Tuning a minibinder against a PIN domain nuclease

How can a small protein cover a greasy patch that is ringed with charges? That was the problem posed by our target, a PIN domain nuclease from an Acidobacteriota bacterium. The site mixed leucines, an isoleucine and a methionine with arginines and acidic loops. Burying nonpolar surface is generally favorable, but any polar group buried along with it loses its water and needs a new partner.

The target sequence, possibly one domain of the protein, was: MKYLLDTGVLIHNLIAQSKLSRRALELLADDSSELYLSAASSWEITIKAGTGKLALPERPSEFVIRAIRLMSLQPLDITHSHVAALERLPNHHRDPFDRMLIAQARAEGLVLLTADHNFERYPVKTFWCGT

The 94-residue starting binder was: SKFKNVPEDLEKLYELVLKDSKKAEEIFLKKMEELSEEEARVFLNFAGIFLYKKAKKESKEAEKKVKEFFKKVYKENKDSPKYKDGGIYEVIFK

Co-folded model of the target and the binder:
């Protein structure tokens, strides 16, 4: 199965695993899971670290590269087609990073891993990672 | 960066967990002692994910040894703030 991580699930898996369900942790550790990490999430992490909202033990870029390697994540670039897909999304909330993840998951046929109920408001396949 | 060689160090640690778990524990605990609380939580989660995923791919015997390793390490250090979030042990291994 092909999955796209939301930013929160990535962060929880690396620094606060107790905030993820057993099912989510087993899925993330399963070698048969194809896991994607969007550049939108890397961008969001960089902003949060720069503003002090996220404490990391190393530079955000190094943290992301290590996470990709440790979890065997497939990097997912943001394309012009992904940006265009935003126009078809309803305006339920304003987080531009979440909206990009939804657009990418729909365009690429990915199941979105999330513990944020806001994604339930969108026509996107989700796997609930919360406890 | 204290995390520069973490994947390579974890490959070596994995082999020790399978072959000499006592030595693996000594090396792991020494590394955890060198790290700040924030750094140690990140390293603990990295090690948990890496070793568990690698063991699951290889065999059930390797998976059992990795589970026993983390169970022992966590039990002996449960009062340390560096182990407070429990990492993968609290959710999968207990």
């Amino acid at each position: 199965m092909k999955y796209l991580l939301d930013t929160g699930v990535l962060i929880h898996n690396l620094i606060a695993q107790s905030k993820l369900s057993r099912r989510a942790l087993e899925l993330l550790a399963d070698d048969s899971s194809e896991l994607y990490l969007s550049a939108a999430s890397s961008w969001e992490i960089t902003i949060k670290a720069g503003t002090g909202k996220l404490a990391l033990p190393e530079r955000p870029s190094e943290f992301v590269i290590r996470a990709i390697r440790l979890m065997s994540l497939q990097p997912l670039d943001i394309t012009h087609s992904h940006v265009a897909a935003l126009e078809r999304l309803p305006n339920h909330h304003r987080d531009p990073f979440d909206r990009m993840l939804i657009a990418q998951a729909r365009a690429e046929g990915l199941v979105l891993l999330t513990a944020d109920h806001n994604f339930e408001r969108y026509p996107v396949k989700t796997f609930w990672c919360g406890t | 960066s204290k995390f520069k060689n973490v994947p390579e160090d974890l490959e070596k640690l994995y082999e020790l967990v399978l072959k000499d778990s006592k030595k693996a524990e000594e090396i792991f605990l020494k590394k955890m002692e060198e790290l700040s609380e924030e750094e140690a939580r990140v390293f603990l989660n990295f090690a948990g994910i890496f070793l568990y995923k690698k063991a699951k791919k290889e065999s059930k015997e390797a998976e059992k040894k990795v589970k026993e390793f983390f169970k022992k390490v966590y039990k002996e250090n449960k009062d340390s703030p560096k182990y407070k979030d429990g990492g993968i042990y609290e959710v999968i291994f207990k």

All structures and binding changes here came from computer predictions of the interface, and none was measured.

At the outset, the binder's third helix lay across the site, with its Phe46 against target Leu14, Phe63, Arg66 and Leu70. The binder's N-terminal region sat by target Arg66 and Arg69, and its C-terminal region by Gln17, Arg22 and Leu25. Each mutant was compared with the parent sequence, meaning the best design up to that point.

1. K53M, in the binder's third helix, was predicted to weaken binding greatly. Lys53 had only grazed target Leu28, Ala29, Asp30, Leu70, Met71 and Ser72, yet with methionine the model could not place the binder reliably. Methionine has similar reach but no charge, so the lysine's amino group may have mattered more than those light contacts suggested.

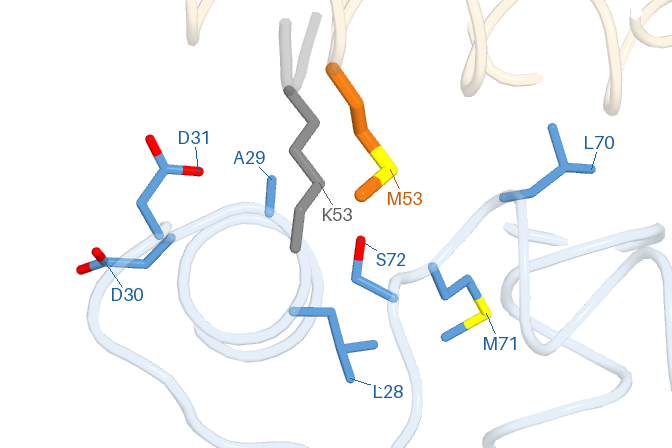
K53M beside target Leu28, Asp30 and Met71, with the old side chain gray, the new one orange and target residues blue. The close-ups each come from a single predicted structure, whose polar contacts are dashed; the text goes by what most predictions agree on, which may be fewer bonds.

2. With N45D, also in the third helix, the modelled interaction got far weaker. Asn45 had hydrogen-bonded to the backbone of target Leu14 and rested against Leu14 and Gln17, whereas the mutant had no dependable bound arrangement. Aspartate keeps the shape but cannot donate a hydrogen bond, and its charge was probably costly to bury here.

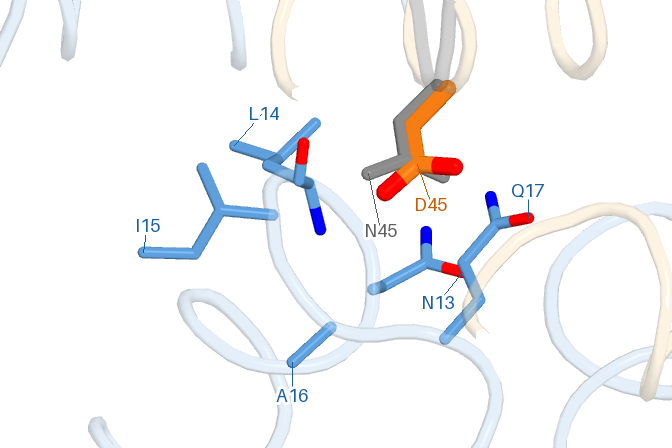
N45D laid onto the parent's pose, near target Leu14 and Gln17.

3. V42N, one helical turn earlier, brought a large predicted loss of binding. Valine had nestled against target Ile15 and Pro57, and asparagine left the binder's position uncertain. Presumably those nonpolar side chains offered nothing to repay an amide for giving up its water.

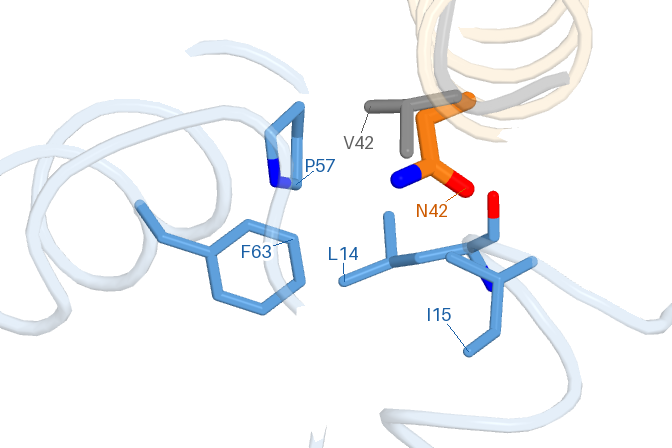
V42N with target Leu14, Ile15, Pro57 and Phe63.

4. D9E, in the first helix, was predicted to strengthen binding. Neither residue made a lasting contact with the target, and elsewhere binder Val42 lost touch with target Ile15, so the contacts did not explain the gain. Glutamate generally suits helices better than aspartate, but that is only a possible reason. This mutant became the parent sequence.

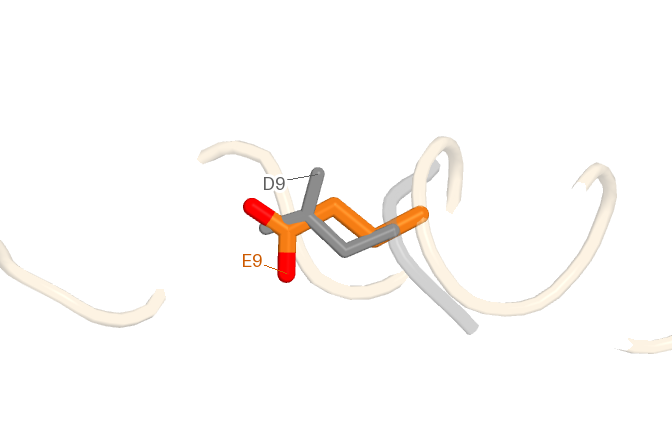
D9E, with no target residue close enough to be drawn.

5. D85E, in a binder loop, left predicted binding about the same. Asp85 had touched target Ala16 and hydrogen-bonded to Ser18 and the backbone of Gln17 and Ser18. The longer glutamate kept none of this, while binder Ile49 gained contact with target Leu14 and Leu70. Either the loop's bonds were worth little or other changes offset them. The parent kept Asp85.

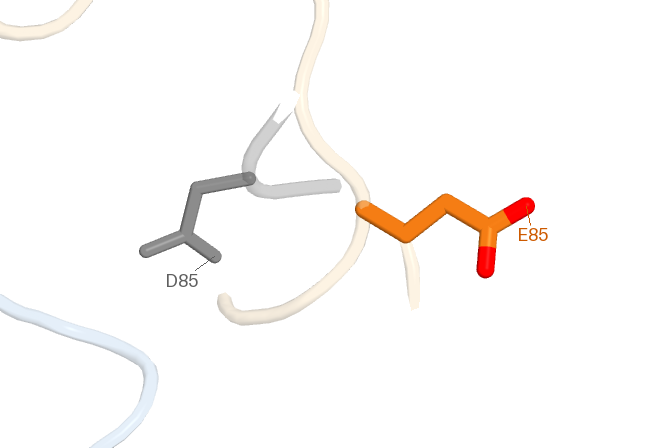
D85E, with the old binder laid onto the new pose and no target residue near enough to show.

6. K56I, farther along the third helix, weakened the modelled interaction. Lysine had just brushed target Ala29 and Asp30. Isoleucine settled against Ala29, but binder Ile88 and Ile92 lost contact with target Gln17 and Glu26, respectively. A branched hydrocarbon was probably a poor match for this polar rim, even though it added a local contact.

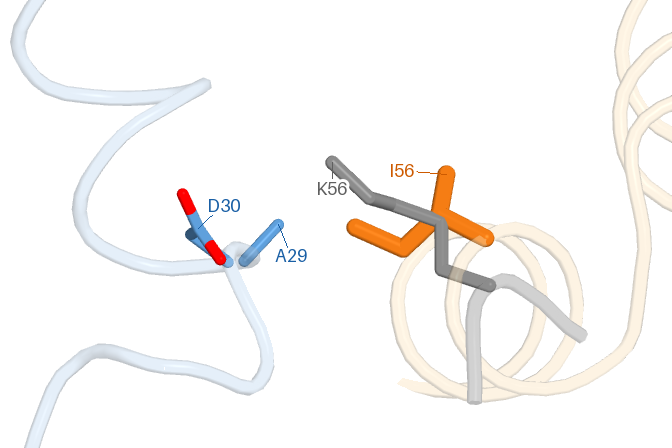
K56I next to target Ala29 and Asp30.

7. Predicted binding grew stronger with P7D, in the first helix. Proline had simply leaned against target Arg66 and Arg69, whereas aspartate formed salt bridges with them. Binder Glu8 gave up its own bridge to Arg69, and binder Val42 regained target Ile15. Putting a carboxylate between the arginines was the likely benefit. The parent sequence now carried D9E+P7D.

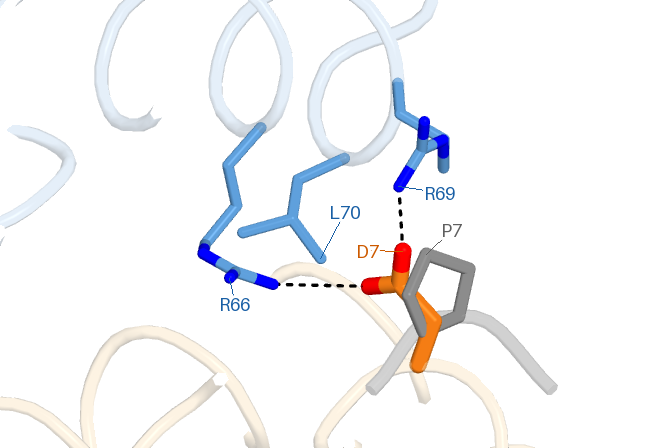
P7D facing target Arg66, Arg69 and Leu70.

8. V91I, in the fifth helix, made no real difference to predicted binding. Both side chains lay against target Leu25, so the extra carbon found no new partner, and elsewhere binder Lys56 lost contact with target Ala29. Either branched residue seemed adequate, and valine stayed.

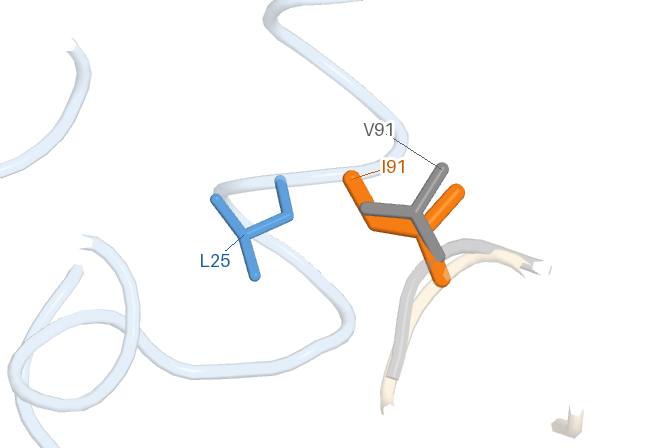
V91I alongside target Leu25.

9. With K53T, the modelled interaction became much weaker. In this parent Lys53 lay against target Met71, while threonine hardly reached Leu70. Binder Asn45 also lost its hydrogen bond to the backbone of target Leu14. Since neither a long nor a short neutral residue had replaced lysine well, positive charge at the end of a long chain seemed important.

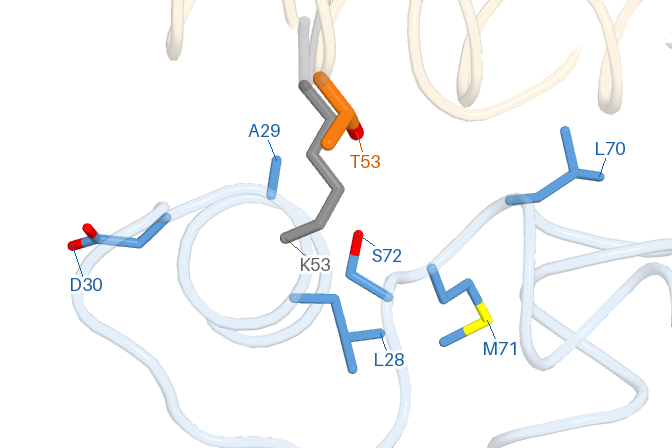
K53T near target Leu28, Asp30, Leu70 and Met71.

10. N45F left the modelled interaction roughly unchanged. Asparagine's bond to the backbone of target Leu14 disappeared, and the ring met target Met71 instead as the binder shifted. Binder Leu10 gained target Leu70, while binder Phe46 and Ile49 lost target Leu14. New nonpolar contacts may have balanced the losses, and the parent retained Asn45.

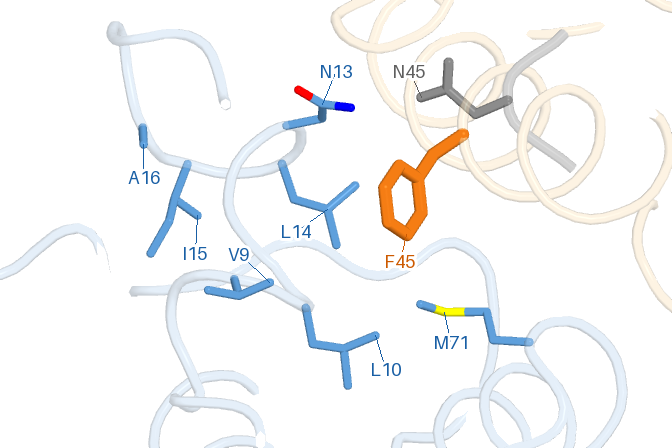
N45F among target Asn13, Leu14, Ile15 and Met71.

11. K53D was predicted to weaken binding severely. Where lysine had contacted target Met71, aspartate gave no trustworthy complex at all. It shortened the side chain and reversed its charge near target Asp30 and several backbone carbonyls, which would be expected to repel a carboxylate.

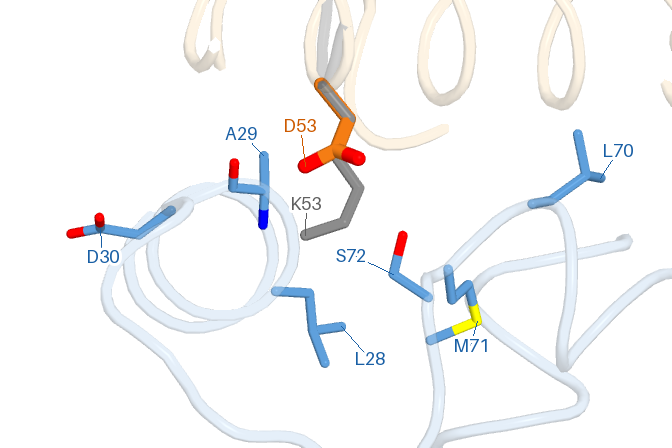
K53D laid onto the parent's pose, near target Leu28, Asp30 and Met71.

12. F46E, in the middle of the third helix, made the modelled interaction far weaker. The ring had contacted target Leu14, Arg66 and Leu70. Glutamate kept the latter partners and even formed a salt bridge with Arg66, but it lost Leu14, and binder Asp7 lost its own bridge to Arg66. The mutant apparently just moved an ion pair while putting a charge on the greasy patch.

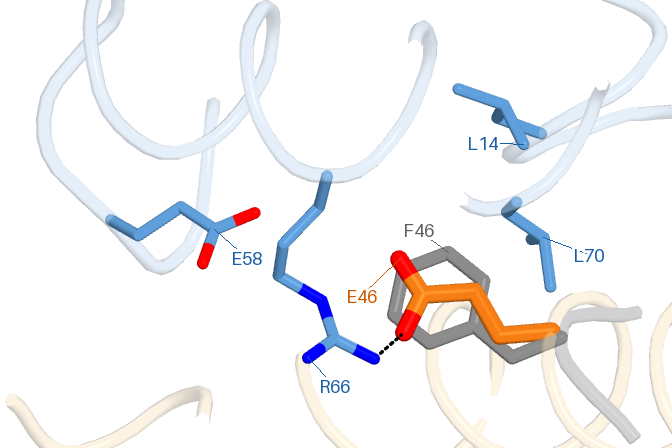
F46E with target Leu14, Arg66 and Leu70.

13. Predicted binding weakened with I49R, on the same face of that helix. Isoleucine had fitted against target Asn13, Leu14 and Leu70. Arginine lay against Leu70 and Met71 without forming a salt bridge, and the binder shifted, breaking the hydrogen bond between its Phe3 and target Arg66. A long, charged residue seemed ill suited to this largely nonpolar spot.

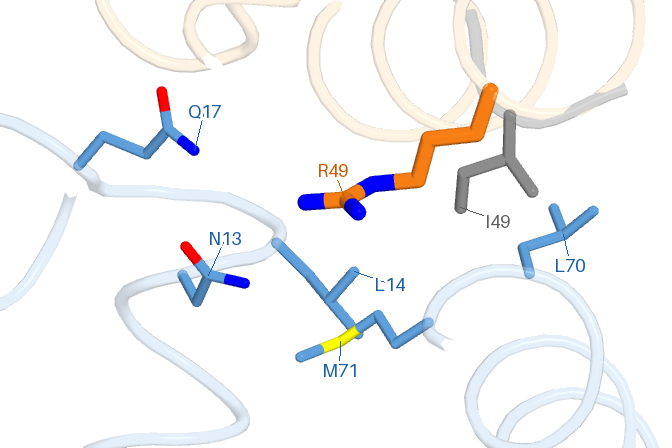
I49R near target Asn13, Leu14, Leu70 and Met71, with the old binder laid onto the new pose.

14. K56Q was predicted to strengthen binding greatly. Lysine had merely rested on target Ala29, whereas glutamine hydrogen-bonded to the backbone of Ala29 and Asp31. Binder Lys53 also gained a bond to the backbone of target Leu28, and binder Glu11 a salt bridge to target Arg69. An amide can both donate and accept hydrogen bonds, which may explain why it suited this loop edge better than lysine or isoleucine. The parent sequence became D9E+P7D+K56Q.

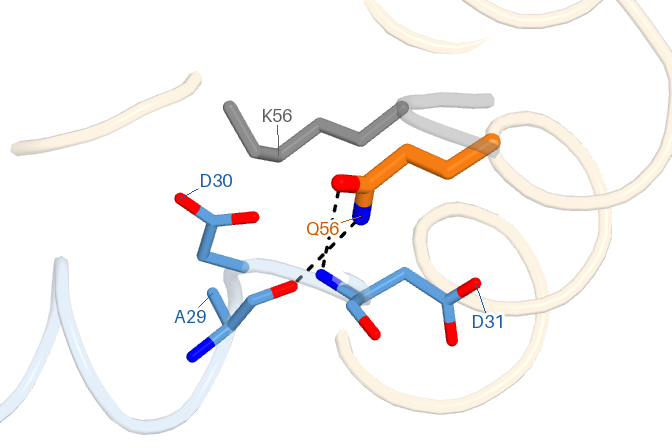
K56Q beside target Ala29, Asp30 and Asp31.

15. With K53R, predicted binding held about level. Lys53 now hydrogen-bonded to the backbone of target Leu28, Asp30 and Met71. Arginine preserved those bonds and added a salt bridge to Asp31, with no clear benefit. Taken with the methionine, threonine and aspartate mutants, this suggested that the position needed a long, positively charged donor. Lysine was kept.

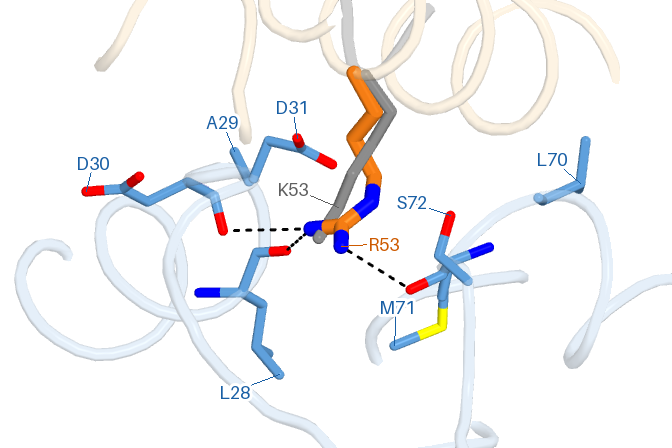
K53R surrounded by target Leu28, Asp30, Asp31 and Met71.

16. F3L, in the N-terminal loop, had little effect on the modelled interaction. Phe3 had lain against target Pro57 and made a backbone hydrogen bond to Arg66, while leucine only skimmed those residues. This peripheral contact apparently contributed little, and the parent was unchanged.

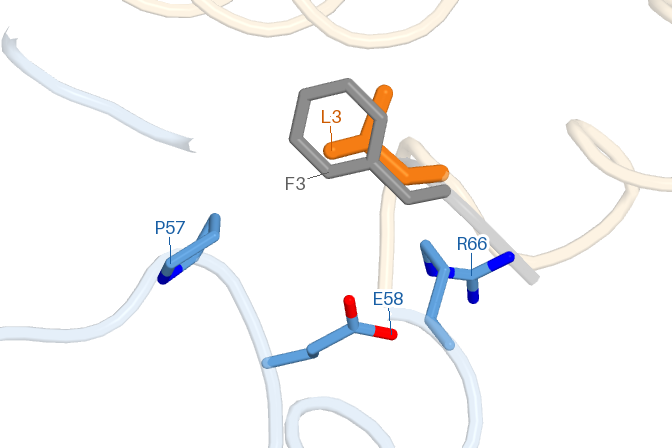
F3L near target Pro57, Glu58 and Arg66.

17. N45D, now on the current parent sequence, was predicted to weaken binding drastically. Asn45 had still been bonded to the backbone of target Leu14, and with aspartate the model again found no convincing placement. Gains elsewhere had not made a negative charge acceptable here.

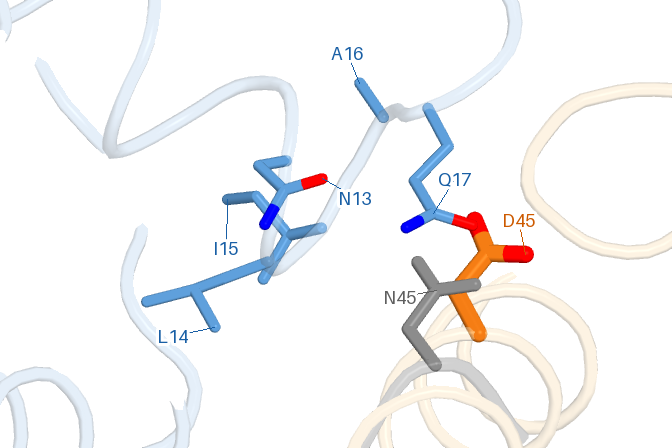
N45D beside target Asn13, Leu14 and Gln17.

18. N45F, on this same parent, made the modelled interaction much weaker. The ring contacted target Asn13, Leu14 and Met71, but the backbone hydrogen bond was gone and the binder shifted. Binder Glu11 lost its bridge to target Arg69, and binder Val42 lost target Ile15. The same substitution had been neutral earlier, so perhaps shifting cost more once the original pose was better anchored.

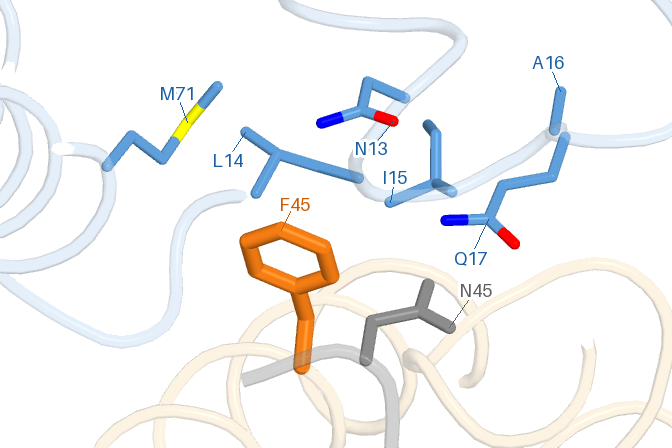
N45F with target Asn13, Leu14, Gln17 and Met71.

The best design overall was D9E+P7D+K56Q, which had a confidently modelled interface and was predicted to bind far more strongly than the start.

Its sequence was: SKFKNVDEELEKLYELVLKDSKKAEEIFLKKMEELSEEEARVFLNFAGIFLYKKAQKESKEAEKKVKEFFKKVYKENKDSPKYKDGGIYEVIFK

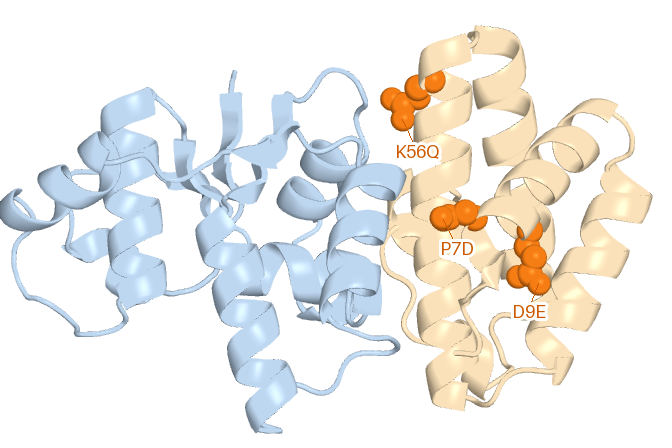
The final complex, with the target pale blue, the binder pale orange and the side chains that differ from the start as orange spheres.

So what did this target want? The predictions favored a nonpolar center on the binder's third helix, with Val42, Phe46 and Ile49 covering target Leu14, Ile15, Pro57, Leu70 and Met71. Around it, they favored closely matched polar groups: Asn45 for the backbone of target Leu14, lysine or arginine at binder position 53 for the backbone of target Leu28, Asp30 and Met71, and Gln56 for that of target Ala29 and Asp31. They also favored Asp7 facing target Arg66 and Arg69 and, for unclear reasons, Glu9. Binder positions 3, 85 and 91 tolerated the conservative substitutions tried.

The predictions argued against polar or charged residues in the nonpolar center, neutral or acidic ones at position 53, and isoleucine at 56. At position 45 they disfavored aspartate and, once the rim was well anchored, a bulky ring.